# Nanobody mutations against an antibiotic biosynthesis monooxygenase

The target was an antibiotic biosynthesis monooxygenase.

Target sequence: MFIVHVDFDVAPQDRPHALAVLRMEVEDVRALPGCRSFAPYPDPANPSRISIVHEWETTEAFAAYAASEAFARSGEELRPLMTAPPSSRRFDATLIEDRA

Starting nanobody, numbered sequentially along the chain: QVQLQESGGGLVQPGGSLRLSCAASGSSIDELLVGWYRQAPGKQREPVAISISEDLFVYAEPVKGRFTISRDNAQNKVYLQMNSLKPEDTAVYYCWLADFSIFDQSWGQGTQVTVSS

Predicted starting complex, target first:
Amino acid sequence: MFIVHVDFDVAPQDRPHALAVLRMEVEDVRALPGCRSFAPYPDPANPSRISIVHEWETTEAFAAYAASEAFARSGEELRPLMTAPPSSRRFDATLIEDRA
Amino acid sequence: QVQLQESGGGLVQPGGSLRLSCAASGSSIDELLVGWYRQAPGKQREPVAISISEDLFVYAEPVKGRFTISRDNAQNKVYLQMNSLKPEDTAVYYCWLADFSIFDQSWGQGTQVTVSS
């Protein structure tokens, strides 16, 4: 499975807005073929930081998201709010255990 | 803003080869996702070959073993070597790139590939 962590900063007063943008896209992104998870989070210890964790069945599914309208809409709203260069880490991972 | 210009398309006989080139300007392609999509008449645009990193490549099933993507980060170019071409490969081929961390992507204008006797 393909896992992506994205971290970026916004001004603390803009974080509720940035999270609202991402929340509006969650349903559309999770409906994309091969999306296992798409989860934006505020960092409770850093009021500027937003983290997004994605999980994709295949690298093809991840690439389709990167070419999607949901990705483009998020970018139009979020890029002006970003205060520093964001980071992205990508992992090829094997699920060892999944407990309910 | 990254600008993408494709070249190398054309008319070729079945079994032939073409090499597509995509020149990027305005930003480095280093550390970006880069690739090729195609769109046949009456169909949706579909992925063909994508370079996730210098060492991680993804190919659509119909092109595996026949097409090879490569990148030249120093020259800011992306290539698609297409061998053993079939009529079903006829499409407009688009160069694409994305900086996933800032939700930014760019498309080329496309280059026509026609495989026909």

Every structure and binding effect described here was predicted by computation, not measured.

## 1. Ser101Pro

We begin in the nanobody's CDR3, where Ser101Pro brought a large increase in predicted affinity. Serine had rested against the target's Pro86; proline kept that contact and also reached Ser88 on the adjoining strand. Because its ring restricts the backbone, proline may have held the loop in a shape suited to this surface. This variant became the template, the design on which further mutations were made.

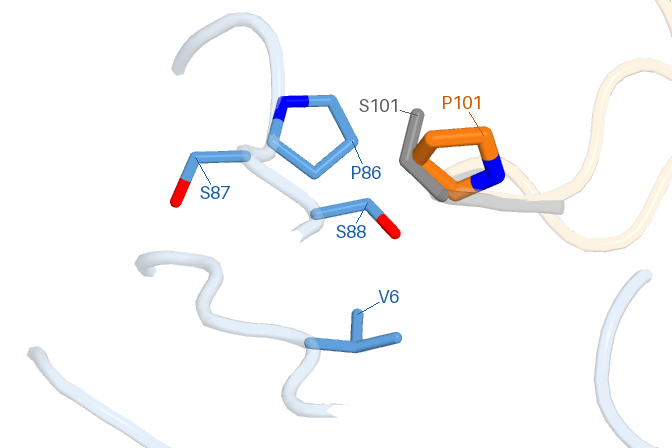
Ser101Pro beside target Val6, Pro86, Ser87 and Ser88, with the old side chain gray, the new one orange and target residues blue. Here and below, any dashes link polar atoms that lie close in one sampled model; the discussion ignores those that don't recur across predictions.

## 2. Leu56Thr

Leu56Thr, in CDR2, left predicted affinity about the same. Leucine had only grazed the target's Phe2 and Thr59, and threonine made no lasting contact. The binder's Phe100 also lost touch with target Ala66. Apparently these contacts contributed little, and the template kept its leucine.

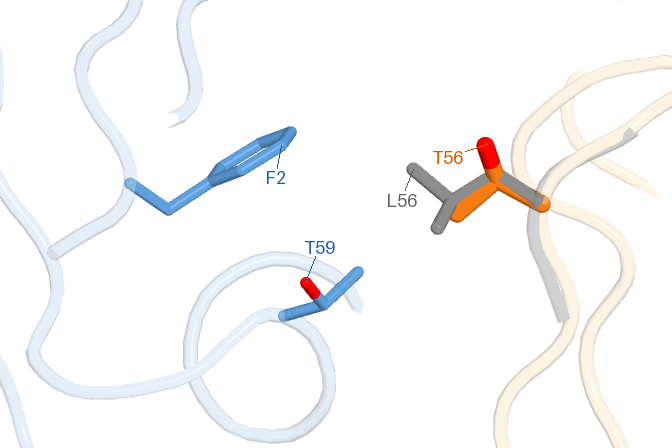
Leu56Thr with target Phe2 and Thr59.

## 3. Ile102Thr

Back in CDR3, Ile102Thr gave a much poorer predicted binder. Isoleucine had lain against the target's Arg79, Met82 and Pro86, whereas threonine reached only Pro86, and the binder's Phe100 again let go of target Ala66. Methionine, proline and the stem of arginine offer a greasy surface, which the shorter, more polar threonine probably covered badly. Isoleucine stayed.

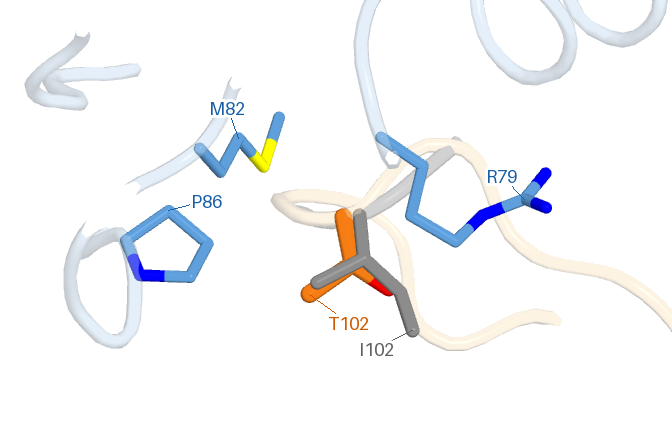
Ile102Thr with target Arg79, Met82 and Pro86.

## 4. Asp99Tyr

The predicted effect of Asp99Tyr, also in CDR3, was strongly negative. Aspartate had made only glancing contact with the target's Phe71, and with tyrosine the complex could not be modelled reliably. The contacts therefore offered no explanation, although a bulky ring might have disturbed the loop. The mutation was dropped.

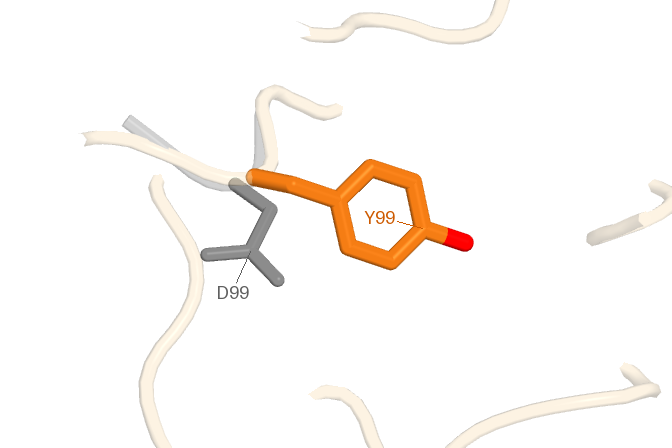
Asp99Tyr, with no target residue near enough to be drawn.

## 5. Asp104Leu

With Asp104Leu in CDR3, predicted affinity increased. Aspartate had touched the target's Arg79 and formed a salt bridge with it; leucine kept the contact without the charge pairing. Why might that trade pay? A surface salt bridge competes with water and can be worth little, while leucine could shelter the hydrocarbon part of the arginine. Leu104 joined Pro101 in the template.

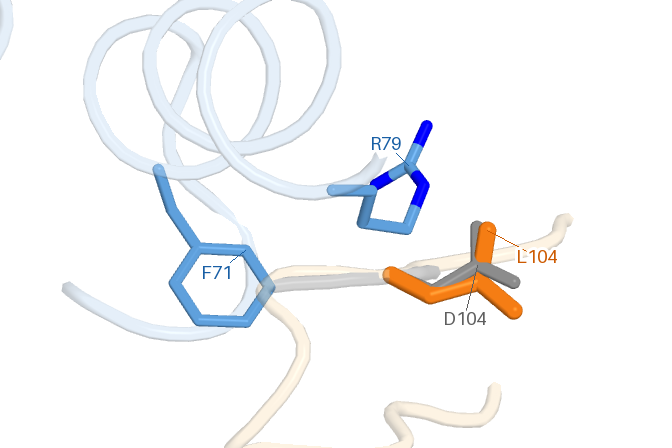
Asp104Leu with target Phe71 and Arg79.

## 6. Val58Leu

The CDR2 variant Val58Leu was expected to be a stronger binder. Both side chains met Thr59 and Glu60 on a target helix, and the binder's Leu56 actually lost its contact with Thr59. With no new partner to account for the gain, we can only infer that an extra carbon made a snugger fit. Leu58 was carried into the template.

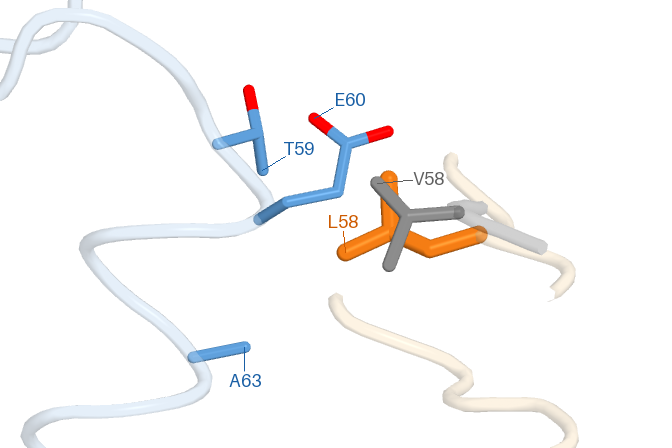
Val58Leu with target Thr59, Glu60 and Ala63.

## 7. Ile50Tyr

Ile50Tyr, in CDR2, made no clear difference to predicted affinity. Tyrosine settled against the target's Ala63, which isoleucine had merely brushed. Elsewhere, the binder's Gln105 gained a hydrogen bond to the backbone of target Ala66, while its Phe100 lost contact with that residue. These shifts may have been minor or may have cancelled, and the template was unchanged.

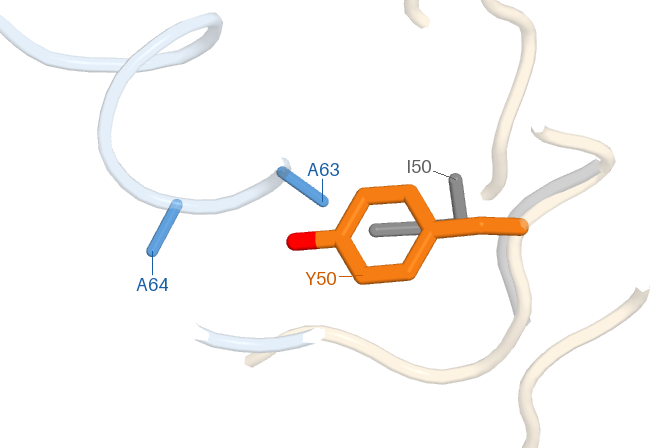
Ile50Tyr with target Ala63 and Ala64.

## 8. Gln105Tyr

Gln105Tyr, near the end of CDR3, was a poorer predicted binder. Glutamine had touched the target's Ala67, Phe71 and Ala72 and hydrogen-bonded to the backbone of Ser68. Tyrosine kept the packing but not the bond, and the binder's Phe103 lost contact with the target's Ile52. The ring may have been too bulky to sit here without shifting the loop, so glutamine remained.

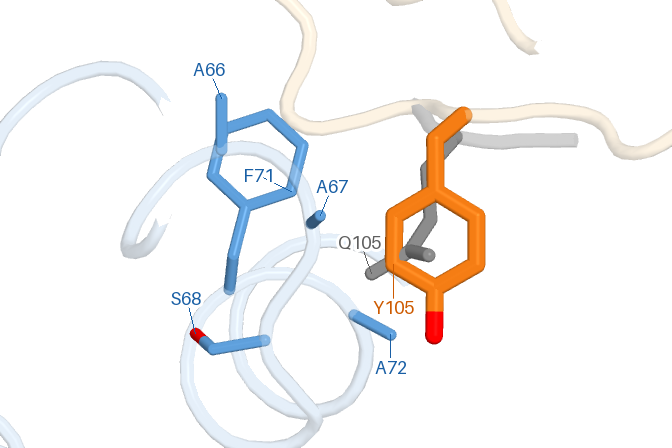
Gln105Tyr with target Ala66, Ala67, Ser68, Phe71 and Ala72.

## 9. Leu33Met

In CDR1, the predicted effect of Leu33Met was roughly neutral. Leucine had leaned on the target's Phe62, and methionine extended that contact to Ala63 and Ala66 along the same helix. Perhaps the cost of ordering a flexible side chain offset the wider reach. The template retained leucine.

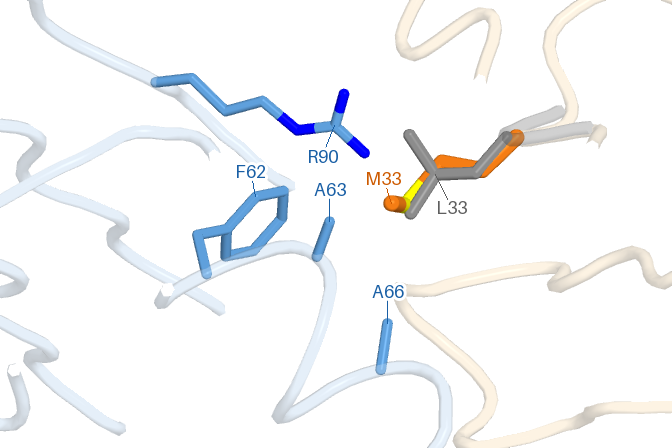
Leu33Met with target Phe62, Ala63, Ala66 and Arg90.

## 10. Ile102Gly

Predicted affinity decreased sharply with Ile102Gly. Glycine preserved this CDR3 position's backbone hydrogen bond to the target's Arg79, but gave up the packing against Arg79, Met82 and Pro86. The binder's Pro101 picked up target Ser87, while its Phe103 lost a backbone hydrogen bond to Arg79 and its Phe100 left Ala66. Together with the threonine variant, this suggested that the patch needed a substantial hydrophobic side chain. Isoleucine was kept.

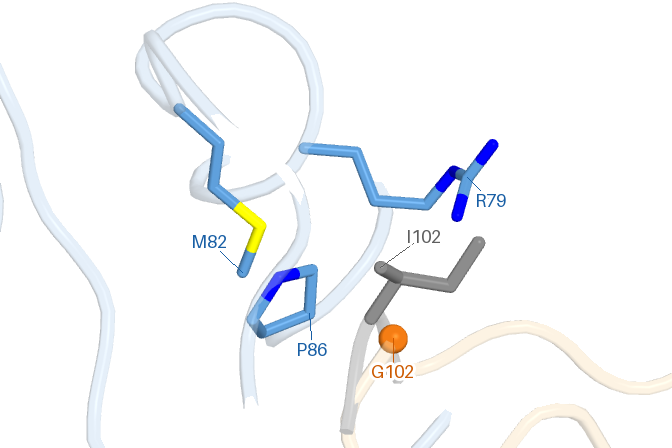
Ile102Gly with target Arg79, Met82 and Pro86.

## 11. Phe103Pro

Phe103Pro, next along CDR3, was expected to be a far weaker binder. Phenylalanine had nestled among the target's Ile52, Phe71, Ser74, Gly75, Leu78 and Met82, with its backbone hydrogen-bonded to Arg79. The proline variant yielded no trustworthy model of the complex. Removing the ring probably emptied a largely hydrophobic pocket, and proline may also have strained the backbone. It was not adopted.

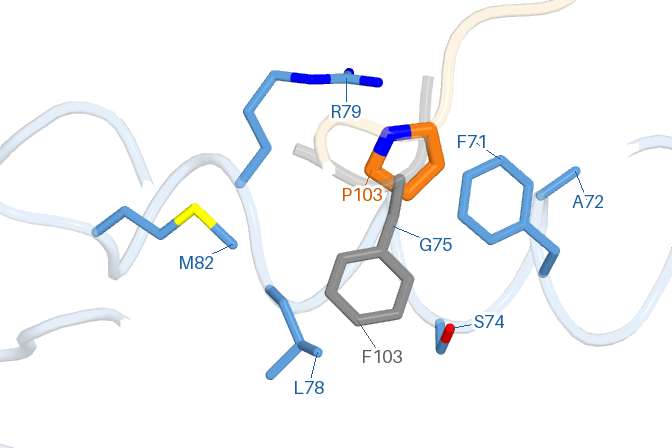
Phe103Pro with target Phe71, Ala72, Ser74, Gly75, Leu78, Arg79 and Met82.

## 12. Pro101Leu

For Pro101Leu in CDR3, the predicted effect was large and negative. Leucine kept proline's contacts with the target's Pro86 and Ser88 and even added Ser87. At target Ala66, the binder's Gln105 gained a hydrogen bond to the backbone and its Phe100 lost contact. Touching more of the target did not help, which suggested that proline's shape or rigidity was what counted. Proline stayed in the template.

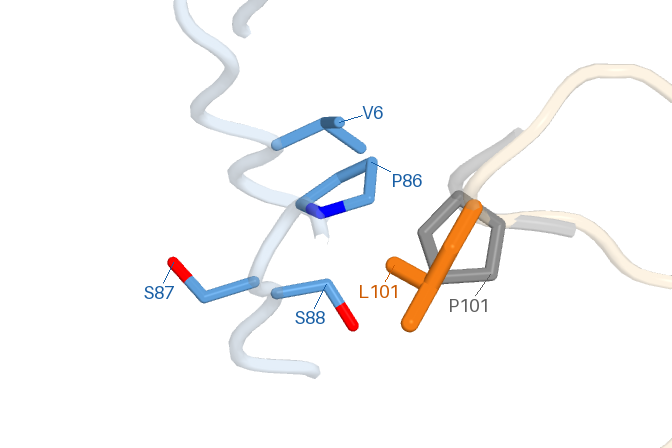
Pro101Leu with target Val6, Pro86, Ser87 and Ser88.

## 13. Pro101Ala

Pro101Ala produced a much poorer predicted binder. Alanine touched the target's Pro86 but, unlike proline, missed Ser88, and the binder's Leu104 came away from target Arg79. A polar serine, a larger leucine and a small alanine had now all fallen well short of proline, consistent with its ring organizing the CDR3 loop. The template was left as it was.

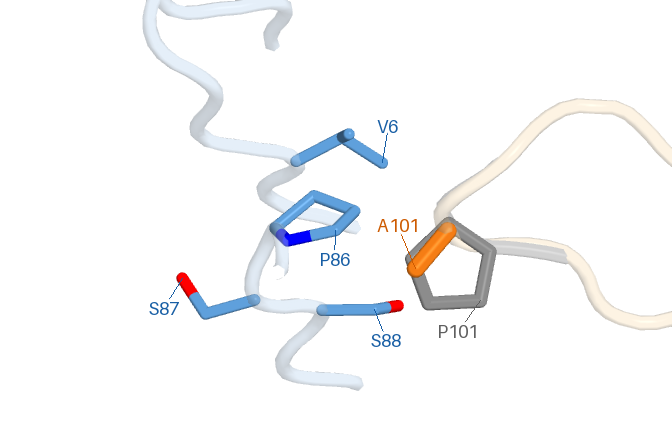
Pro101Ala with target Val6, Pro86, Ser87 and Ser88.

## 14. Leu58Ile

Predicted affinity hardly moved with Leu58Ile in CDR2. Isoleucine met the target's Thr59 and Glu60 just as leucine had, though the binder's own Ile52 lost contact with Thr59. Since these isomers performed alike and valine had done less well than leucine, size seemed to matter more than branching. Leucine remained.

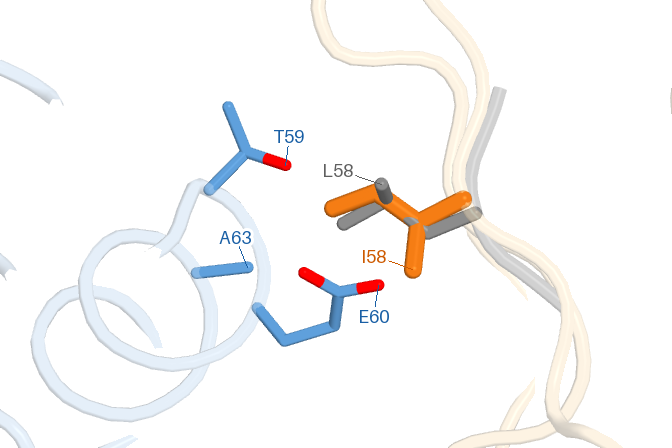
Leu58Ile with target Thr59, Glu60 and Ala63.

## 15. Phe103Thr

Phe103Thr caused a steep decrease in predicted affinity. In place of the CDR3 phenylalanine's extensive contacts, from the target's Ile52 and Phe71 to Leu78 and Met82, there was no dependable binding arrangement to inspect. Threonine lacks proline's backbone restriction, so the simplest reading of both variants was that the pocket needed a large hydrophobic occupant. Phenylalanine was retained.

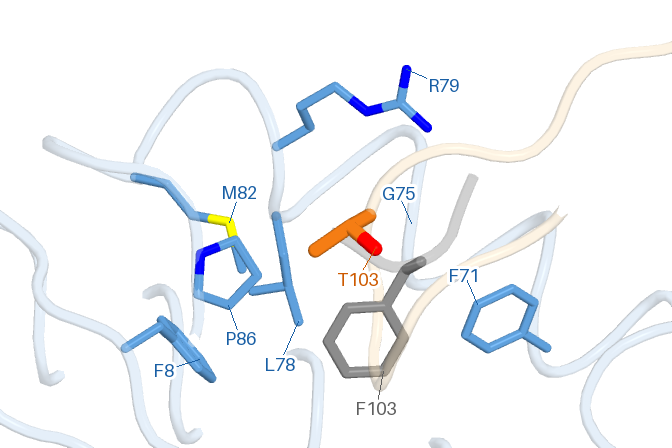
Phe103Thr with target Phe8, Phe71, Gly75, Leu78, Arg79, Met82 and Pro86.

## 16. Gln105Trp

The CDR3 variant Gln105Trp was expected to be a weaker binder. Like glutamine, tryptophan touched the target's Ala67, Phe71 and Ala72 and hydrogen-bonded to the Ser68 backbone, so losing that bond could not explain both aromatic variants. Each had, however, cost a nearby residue a contact, this time the binder's Ile102 with target Met82. Bulk at position 105 may have nudged the loop out of place, and glutamine stayed.

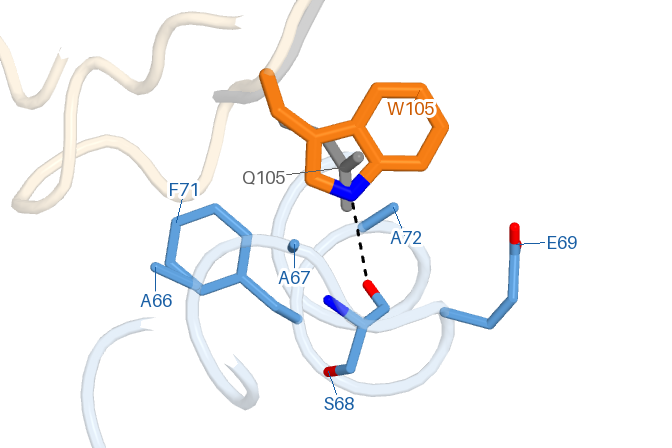
Gln105Trp with target Ala66, Ala67, Ser68, Glu69, Phe71 and Ala72.

## The resulting design and what the target favors

The best design overall combined Val58Leu, Ser101Pro and Asp104Leu. It was a far better predicted binder than the starting nanobody, and its interface was modelled with confidence.

Final sequence: QVQLQESGGGLVQPGGSLRLSCAASGSSIDELLVGWYRQAPGKQREPVAISISEDLFLYAEPVKGRFTISRDNAQNKVYLQMNSLKPEDTAVYYCWLADFPIFLQSWGQGTQVTVSS

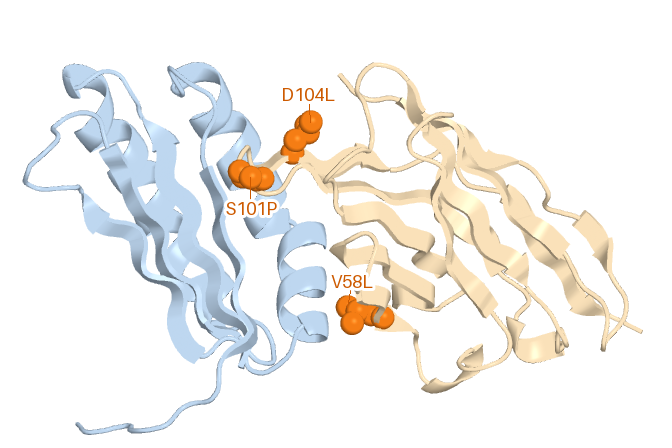
The whole final complex, with the target pale blue, the binder pale orange and the side chains that differ from the start as orange spheres.

So what did this target ask of a binder? The predictions placed most of the interface on CDR3. They favored proline at 101 beside the target's Pro86 and Ser88, a sizeable hydrophobe such as isoleucine at 102 against Arg79, Met82 and Pro86, and phenylalanine at 103 in the pocket around Phe71 and Leu78. The binder's Phe100, never mutated, lay among target Val4, Val6, His54, Phe62, Tyr65, Ala66 and Phe71, and looked like another aromatic anchor.

Around that core, the predictions preferred leucine to aspartate at 104, even facing an arginine, and glutamine to aromatics at 105. At 58, they favored leucine or the comparable isoleucine against target Thr59 and Glu60. The binder's Leu33, Tyr37, Ile52 and Trp96 supplied further contacts along the target's helical stretch from Thr59 to Ala67, while the mutations tried at 33, 50 and 56 made little difference.

The predictions argued against replacing Pro101, shrinking the side chains at 102 or 103, and putting tyrosine at 99 or a large ring at 105. Above all, they favored a well-shaped CDR3 that filled the target's hydrophobic surfaces over one that simply touched more residues.